# Side-chain chemistry at a minibinder interface with Anabaena CcbP

An exposed strand edge poses a mixed chemical problem: its backbone offers hydrogen bonds, while the surrounding side chains can be oily, polar or charged. The site on CcbP, a calcium binding protein from Anabaena, combined such an edge with a neighboring loop and a short helical stretch. Structures and binding effects here all came from a structure prediction model, so they are presumably sensible estimates, but none was measured.

Target sequence: MTRPDKDEEREERIHMEIIVDAYGPEEQATSWYTYLSDTLQFPFSARCAVRHTTSPLEPGEVVKVVAMAPDEVCEHDMLVSIQWNRRQFAVPLIQLEGLQVDEEARQAIEDWQYWVNRGYAL

Starting minibinder, 91 residues: MKVTLKVTLINPKTGEPPYLYIILENFTPLPGNGYDENEVKRLAKIAKELIEELGKKFGLVPDYTNMEVDIPKPYENPAFKKRFIELVKAQ

Predicted structure:
Amino acid sequence: MTRPDKDEEREERIHMEIIVDAYGPEEQATSWYTYLSDTLQFPFSARCAVRHTTSPLEPGEVVKVVAMAPDEVCEHDMLVSIQWNRRQFAVPLIQLEGLQVDEEARQAIEDWQYWVNRGYAL
Amino acid sequence: MKVTLKVTLINPKTGEPPYLYIILENFTPLPGNGYDENEVKRLAKIAKELIEELGKKFGLVPDYTNMEVDIPKPYENPAFKKRFIELVKAQ
């Protein structure tokens, strides 16, 4: 895993707007979940960019993201619900690139990618 | 309410065991360890069908030996979870 350089503006925004009152991993997970749930515009299309051990998706697959997964399964990762043939299964947000999403959604996805790729654990 | 089932799908070509998180709708919680047998049978049937459909789609083989069930915390129900897992396995 290549750790991105520290982005001071993104760090400040994450700490001041997303995890502002979260003092531990459990509170930080709740803050990220709430921020992503409020900011992502469901439904949206996404492409699988990378393989992930908690997902059957292959790179290049296009999916329809319809919600955050239930918070009970998001304690340590942010998962999103994929709609397929009137059924739903969840995959890690980290493996997805948004397609034709608005700027606020794109920033939220990038914020989460930055957080994970910096090695900040939940 | 939603119920989430974590199940392993094994890639027969690589041996990799990605997890699949199945999301089931229309769970109606009962107090304590109570559950409606017909409801748990309905949910297990839907879960099994979805696991098989997704396994076929992705070329993966389901492994039912280490399933985990999550339900909303205020409605924790070990008896429901156990019965649900038994029914998914039995099919």

Each trial was compared with the parent sequence, the best design up to that point. All changes were in the binder.

## The rim and the first helix

In trial 1, Ile71 to Tyr left predicted affinity essentially unchanged. Both side chains at this loop position only grazed target Glu72. Nearby, binder Lys73 gained a salt bridge to target Glu75, while binder Glu53 lost one to target Arg87. The change was not kept.

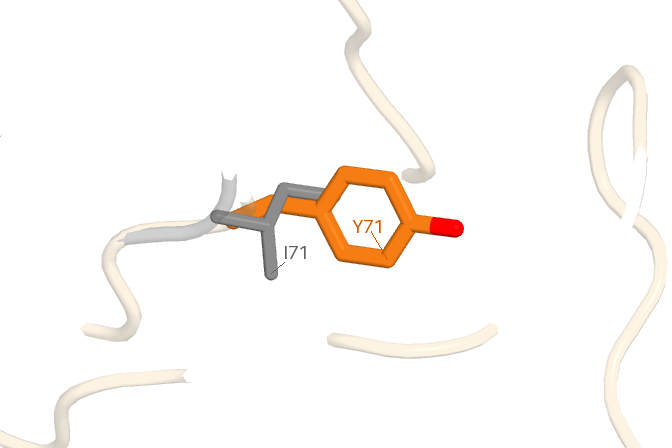
Ile71 to Tyr, with the old side chain gray and the new one orange; target residues, blue in close-ups, are too distant to appear here. Only one of the repeated predictions is pictured each time, with dashes for its possible hydrogen bonds; a bond that most other predictions lack is treated as absent in the text.

Leu54 to Gln, in trial 2, was computed to be strongly unfavorable. From the binder's first helix, leucine had rested against target Trp84 and Phe89; with glutamine, the model found no reliable bound arrangement. A polar amide was probably a poor partner for these aromatic rings, and Leu54 stayed.

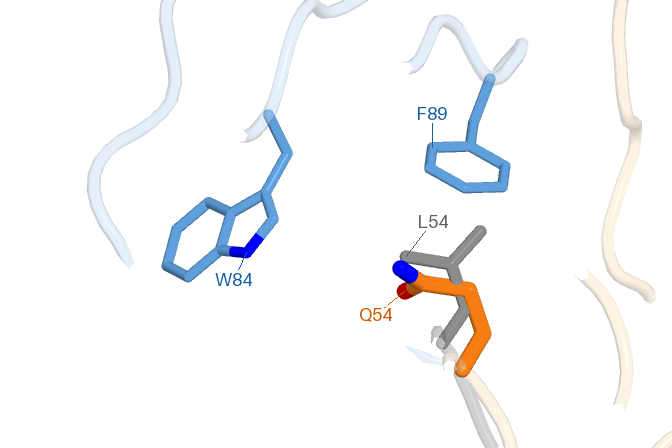
Leu54 to Gln, with target Trp84 and Phe89.

## The pairing strand and the outlying helix

Predicted affinity fell sharply with Ile23 to Asn in trial 3. Isoleucine, on the binder's second strand, had nestled among target Pro70, Ser81, Gln88, Phe89 and Ala90. Asparagine preserved the backbone hydrogen bond to target Gln88 and added a bond to Ser81, but lost the packing. The polar contact apparently could not replace buried hydrocarbon, and the change was dropped.

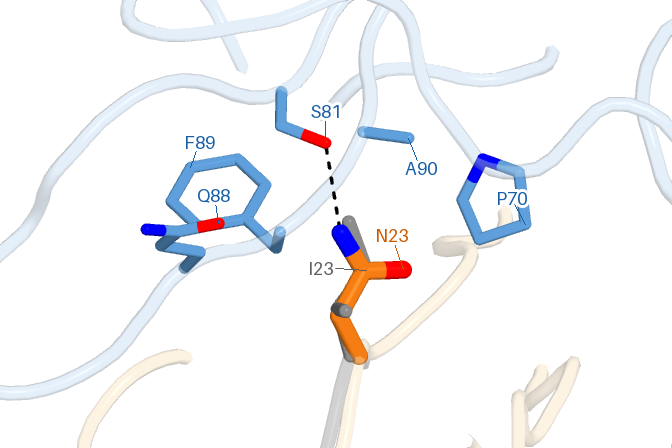
Ile23 to Asn among target Pro70, Ser81, Gln88, Phe89 and Ala90.

Trial 4 combined Ile23 to Glu, Glu49 to Asp and Lys57 to Glu, and was predicted to impair binding. Glu23 touched target Pro70 and hydrogen-bonded to Ser81, but gave up the remaining packing and the backbone bond to Gln88. Binder Asp49 lacked the earlier salt bridge to target Arg87, while binder Glu57 still met target Trp84. The losses at position 23 were a plausible cause, though not an isolated one, and the parent sequence stood.

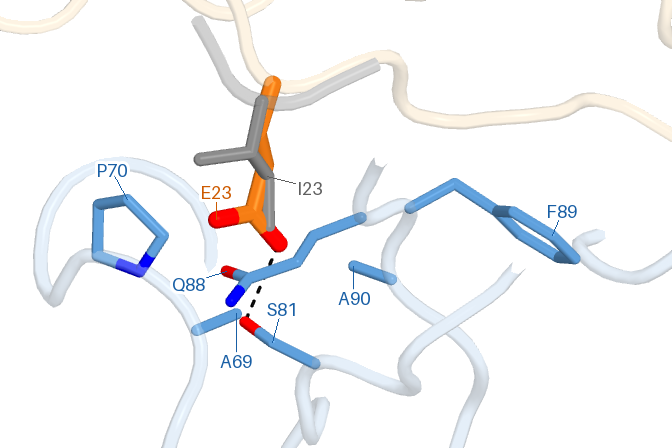
Ile23 to Glu, with target residues including Pro70, Ser81, Gln88 and Phe89.

Ala79 to Glu was computed to be neutral in trial 5. This position on the binder's second helix had no lasting contact with the target in either form, which presumably left the new charge in solvent. Alanine was retained.

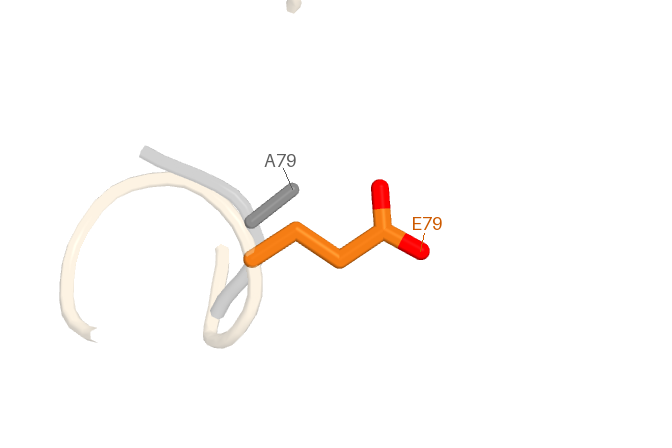
Ala79 to Glu, with no target residue near enough to show.

## The strand beside the target loop

With Tyr19 to Ala in trial 6, predicted affinity rose. Tyrosine, early in the second strand, had lain against target Thr54 and made a backbone hydrogen bond to Thr53. Alanine kept both and added a backbone bond to target Ser55, although binder Ile23 lost touch with target Phe89. Removing the ring may have let the backbones align more closely. This variant became the parent sequence.

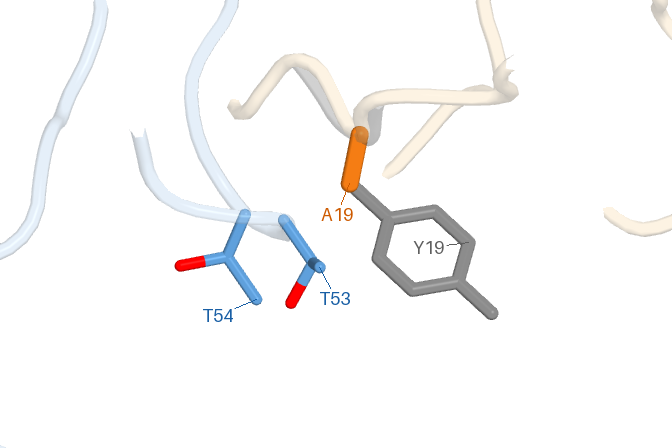
Tyr19 to Ala beside target Thr53 and Thr54.

Trial 7, Pro18 to Val, was predicted to improve binding greatly. Proline had contacted only target Pro56, whereas valine spread across Thr53, Ser55 and Pro56 of that loop. Valine also suits an extended strand, where proline's ring restricts the backbone, so both packing and geometry may have contributed. Val18 was carried forward.

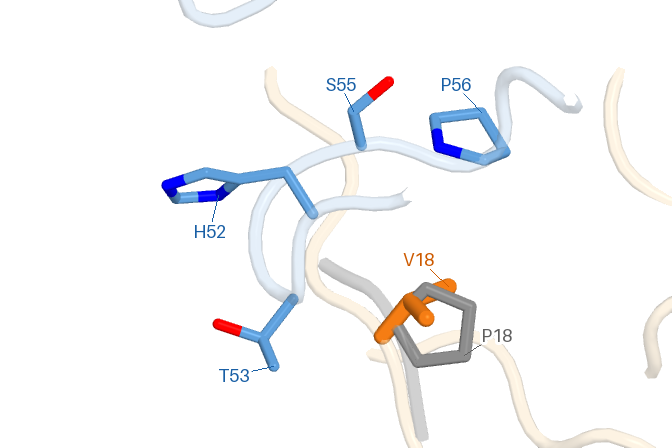
Pro18 to Val, with target His52, Thr53, Ser55 and Pro56.

## Helix and sheet around the target strand

Predicted affinity held steady in trial 8, with Ile46 to Gln. Either residue on the first helix only brushed target Arg87, whose salt bridge passed from binder Glu49 to binder Glu53. The exchange of partners brought no evident benefit, and Ile46 remained.

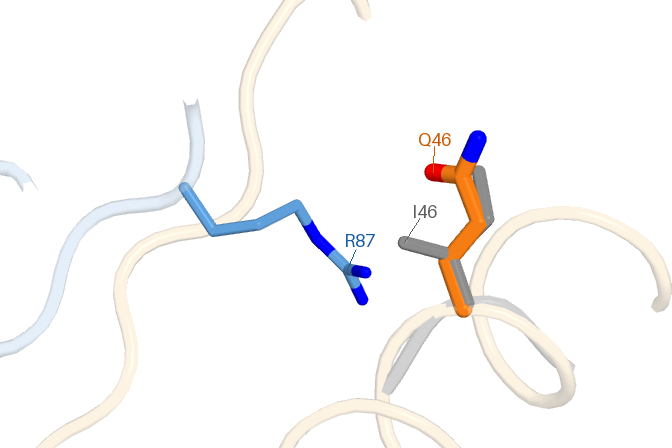
Ile46 to Gln near target Arg87.

In trial 9, Ile23 to Leu, Glu53 to Phe and Phe58 to Leu together caused a large decrease in predicted affinity. Leu23 kept that position's contacts and added target Phe89, and Phe53 lay against target Trp84 and Arg87. Leu58, however, held only target Pro56, losing Leu57 and Phe89. The binder also shifted on the target, and its Ala19 lost the backbone bond to target Thr53. The altered shapes may have unseated the interface, but no single change could be blamed. None was kept.

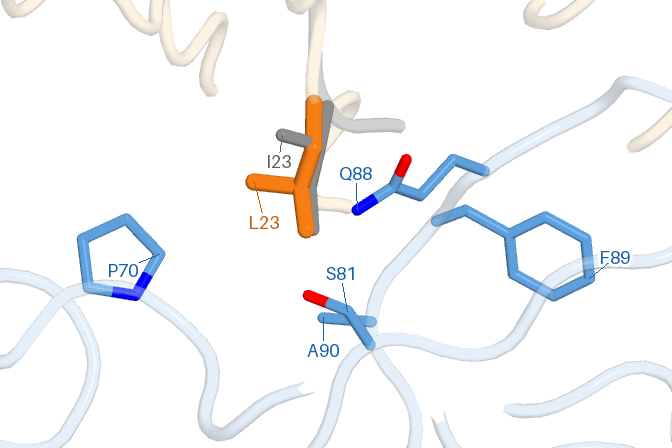
Ile23 to Leu, with target Pro70, Ser81, Gln88, Phe89 and Ala90.

Leu50 to His made little difference to predicted affinity in trial 10. Leucine had reached from the first helix to target Trp84 and Arg87. Histidine stayed against the arginine, left the tryptophan and hydrogen-bonded to the backbone of target Gln88. The trade appeared roughly even, so the parent sequence was unchanged.

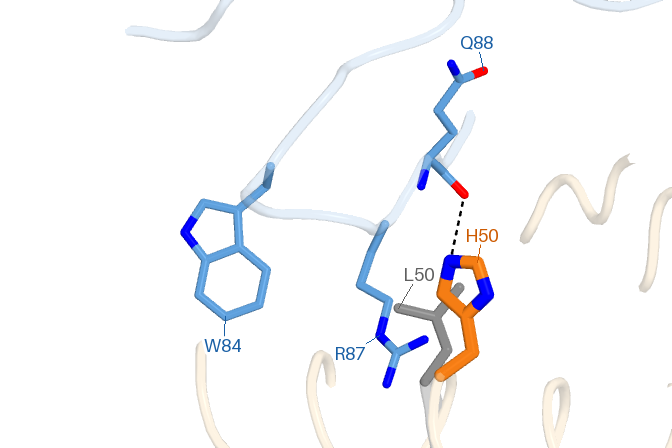
Leu50 to His, with target Trp84, Arg87 and Gln88.

Trial 11 brought Ile22 to Val, Leu50 to Thr and Asp70 to Phe, a set computed to be favorable. Position 22 remained at the fringe of target Gln88 and Phe89. Thr50 gave up target Trp84 but hydrogen-bonded to Arg87 while still lying against it. On the fourth strand, Phe70 covered target Glu72 as well as Val73, which aspartate had already touched.

Binder Ile23 also regained target Phe89, and binder Glu53 its salt bridge to target Arg87. Either the polar contacts or the wider packing could have helped, and their shares were not separated. All three changes entered the parent sequence.

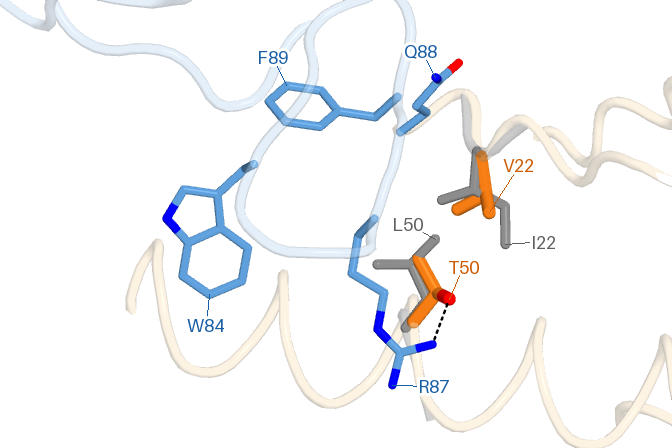
Leu50 to Thr and Ile22 to Val, with target Trp84, Arg87, Gln88 and Phe89.

After Tyr21 to Phe, Leu54 to Phe and Phe70 to Glu in trial 12, predicted affinity decreased. Phe21 retained target Leu79 and Ala90, including the backbone bond to the latter, but lost Val73. Phe54 added target Arg87 to its aromatic neighbors, while Glu70 kept target Val73 and lost Glu72. Binder Val18, Ile23 and Phe58 each shed some packing too. Crowding at position 54 or the loss of the ring at position 70 were among the possible reasons. The set was discarded.

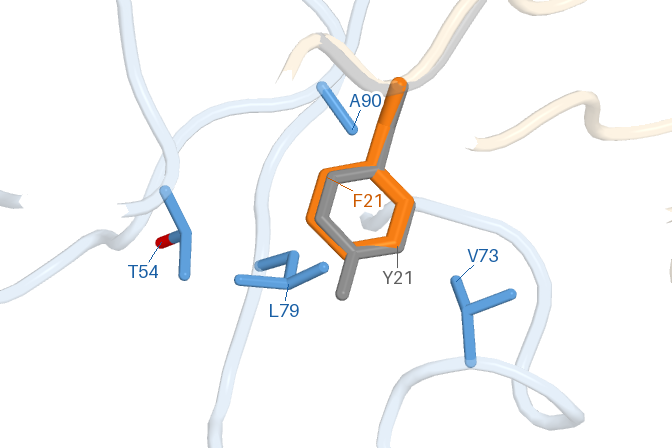
Tyr21 to Phe, with target Thr54, Val73, Leu79 and Ala90.

## Helix end, strands and neighboring loop

Trial 13, Lys57 to His, was predicted to leave binding much as it was. Both residues leaned on target Trp84 from late in the first helix, suggesting that a ring could stand in for lysine's hydrocarbon stem. Lys57 stayed.

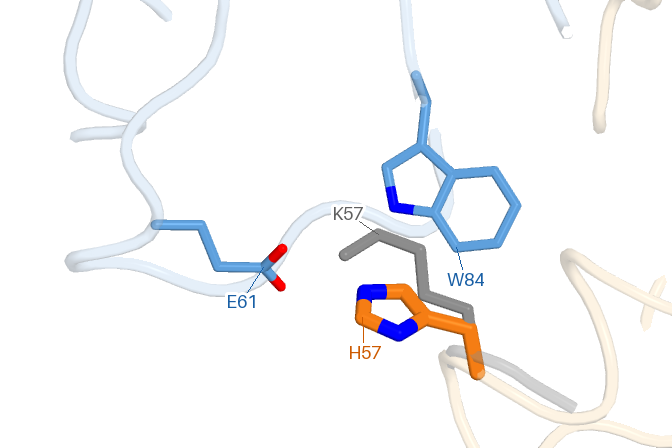
Lys57 to His, with target Glu61 and Trp84.

Ala19 to Leu, Thr50 to Ser and Glu53 to Arg were jointly computed to be neutral in trial 14. Leu19 preserved the backbone bonds to target Thr53 and Ser55, and Ser50 preserved the hydrogen bond to target Arg87. Binder Arg53 replaced a salt bridge with a positive charge beside that same arginine. Any repulsion was apparently small or offset by the other changes. None was adopted.

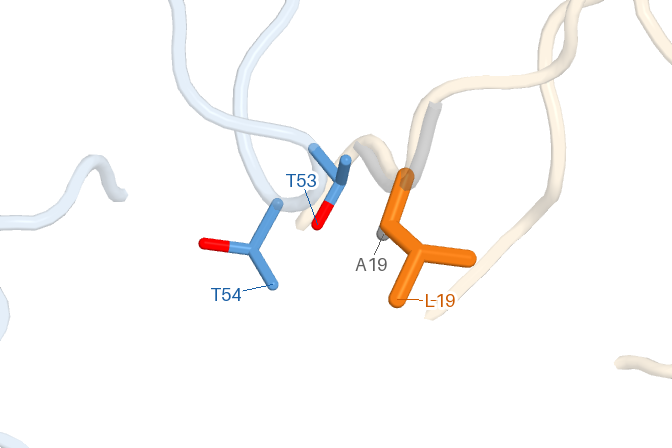
Ala19 to Leu beside target Thr53 and Thr54.

In trial 15, Thr4 to Val scarcely moved predicted affinity. The similarly shaped valine, on the first strand, kept target Val73 and also reached target Pro70, but binder Ile23 lost its contact with that proline. Packing seemed merely redistributed, and Thr4 remained.

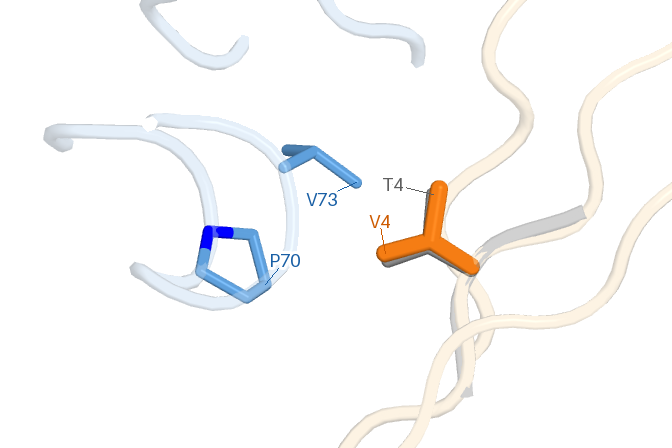
Thr4 to Val, with target Pro70 and Val73.

Predicted affinity stayed level with Ala19 to Glu in trial 16, and alanine was retained. Glutamate made the same backbone bonds to target Thr53 and Ser55 and the same contact with Thr54. Alanine, leucine and glutamate had all supported the Ser55 bond that tyrosine lacked, so backbone pairing probably mattered more here than a small side chain as such.

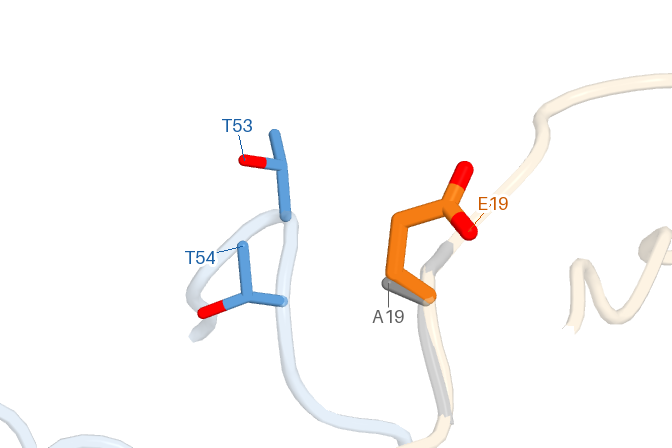
Ala19 to Glu beside target Thr53 and Thr54.

Phe58 to Tyr, in trial 17, was computed to be neither favorable nor unfavorable. The ring stayed on target Pro56 and Leu57 but exchanged Phe89 for Glu58 and Glu61, hydrogen-bonding to the latter. Binder Lys57 gained a salt bridge to target Glu61, while binder Thr50 lost its bond to target Arg87. Gains and losses plausibly cancelled, and the parent sequence stood.

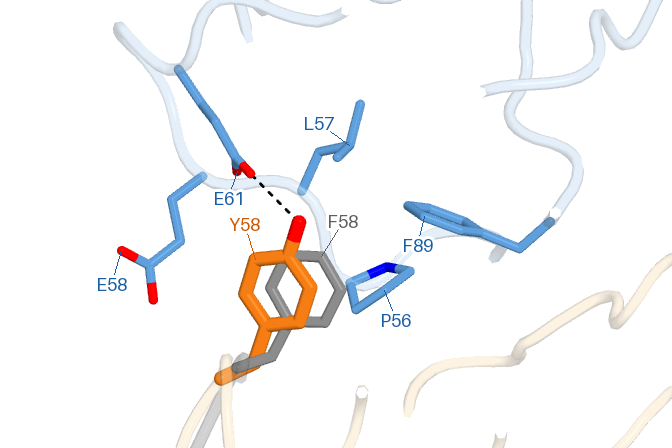
Phe58 to Tyr, with target Pro56, Leu57, Glu58, Glu61 and Phe89.

In trial 18, Leu20 to Lys was predicted to impair binding severely. Leucine had spanned target Pro56 and Phe89 from the second strand; lysine reached only the proline. Along the same strand, binder Val18 lost target Thr53, binder Ala19 its bond to target Ser55, and binder Ile23 its contact with target Phe89. A charge in this nonpolar spot probably loosened the pairing. Leu20 was kept.

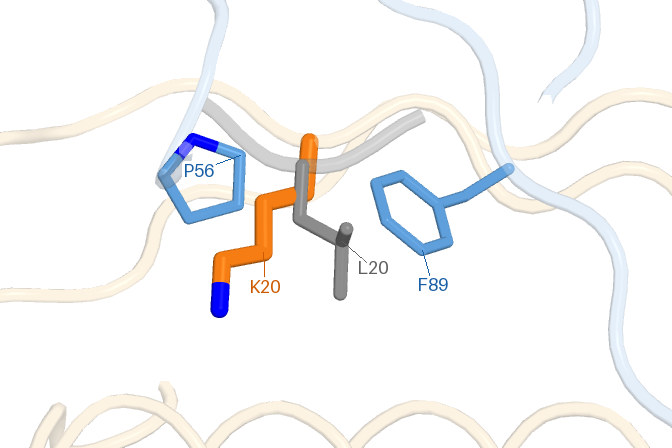
Leu20 to Lys, with target Pro56 and Phe89.

Trial 19, Glu49 to Asp, had no appreciable effect on predicted affinity. In this parent sequence the helix glutamate made only glancing contact with target Arg87, as did aspartate, so shortening it presumably cost little. The change was not taken up.

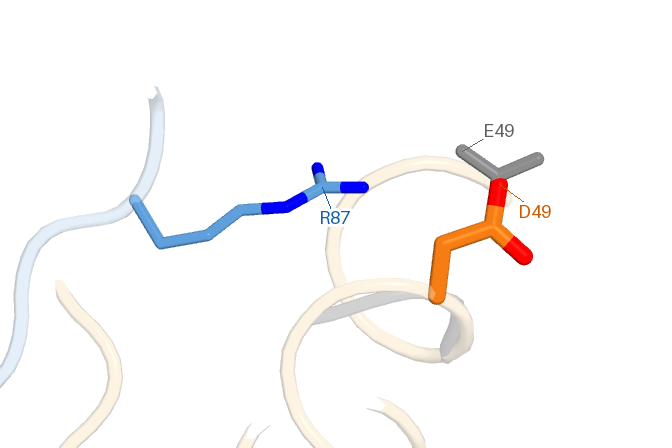
Glu49 to Asp near target Arg87.

## The whole interface

The best design was that of trial 11, carrying Pro18 to Val, Tyr19 to Ala, Ile22 to Val, Leu50 to Thr and Asp70 to Phe. Its predicted affinity was far higher than that of the start, and its interface was modelled with confidence.

Final sequence: MKVTLKVTLINPKTGEPVALYVILENFTPLPGNGYDENEVKRLAKIAKETIEELGKKFGLVPDYTNMEVFIPKPYENPAFKKRFIELVKAQ

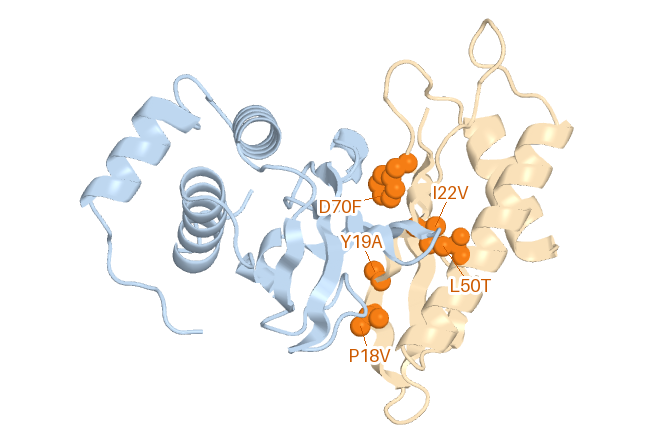
The final complex, with the target pale blue, the binder pale orange and side chains that differ from the start as orange spheres.

The predictions favored a binder strand whose backbone paired with target Thr53, Ser55, Gln88 and Ala90. On that strand they preferred valine to proline at position 18, and alanine to tyrosine at 19, where leucine and glutamate were also tolerated. Binder Leu20, Ile23 and Leu54 appeared to carry the interface, placing aliphatic side chains around target Phe89 and its neighbors Pro56, Pro70 and Trp84. Binder Tyr21 covered target Leu79 and Ala90, and either phenylalanine or tyrosine served at binder position 58.

A small hydroxyl side chain at binder position 50 and an aromatic one at 70 were favored only as a set with Val22. Rearranging salt bridges at the rim offered no clear predicted gain. Above all, the predictions argued against polar or charged side chains at binder positions 20, 23 and 54, even where one could form a new hydrogen bond.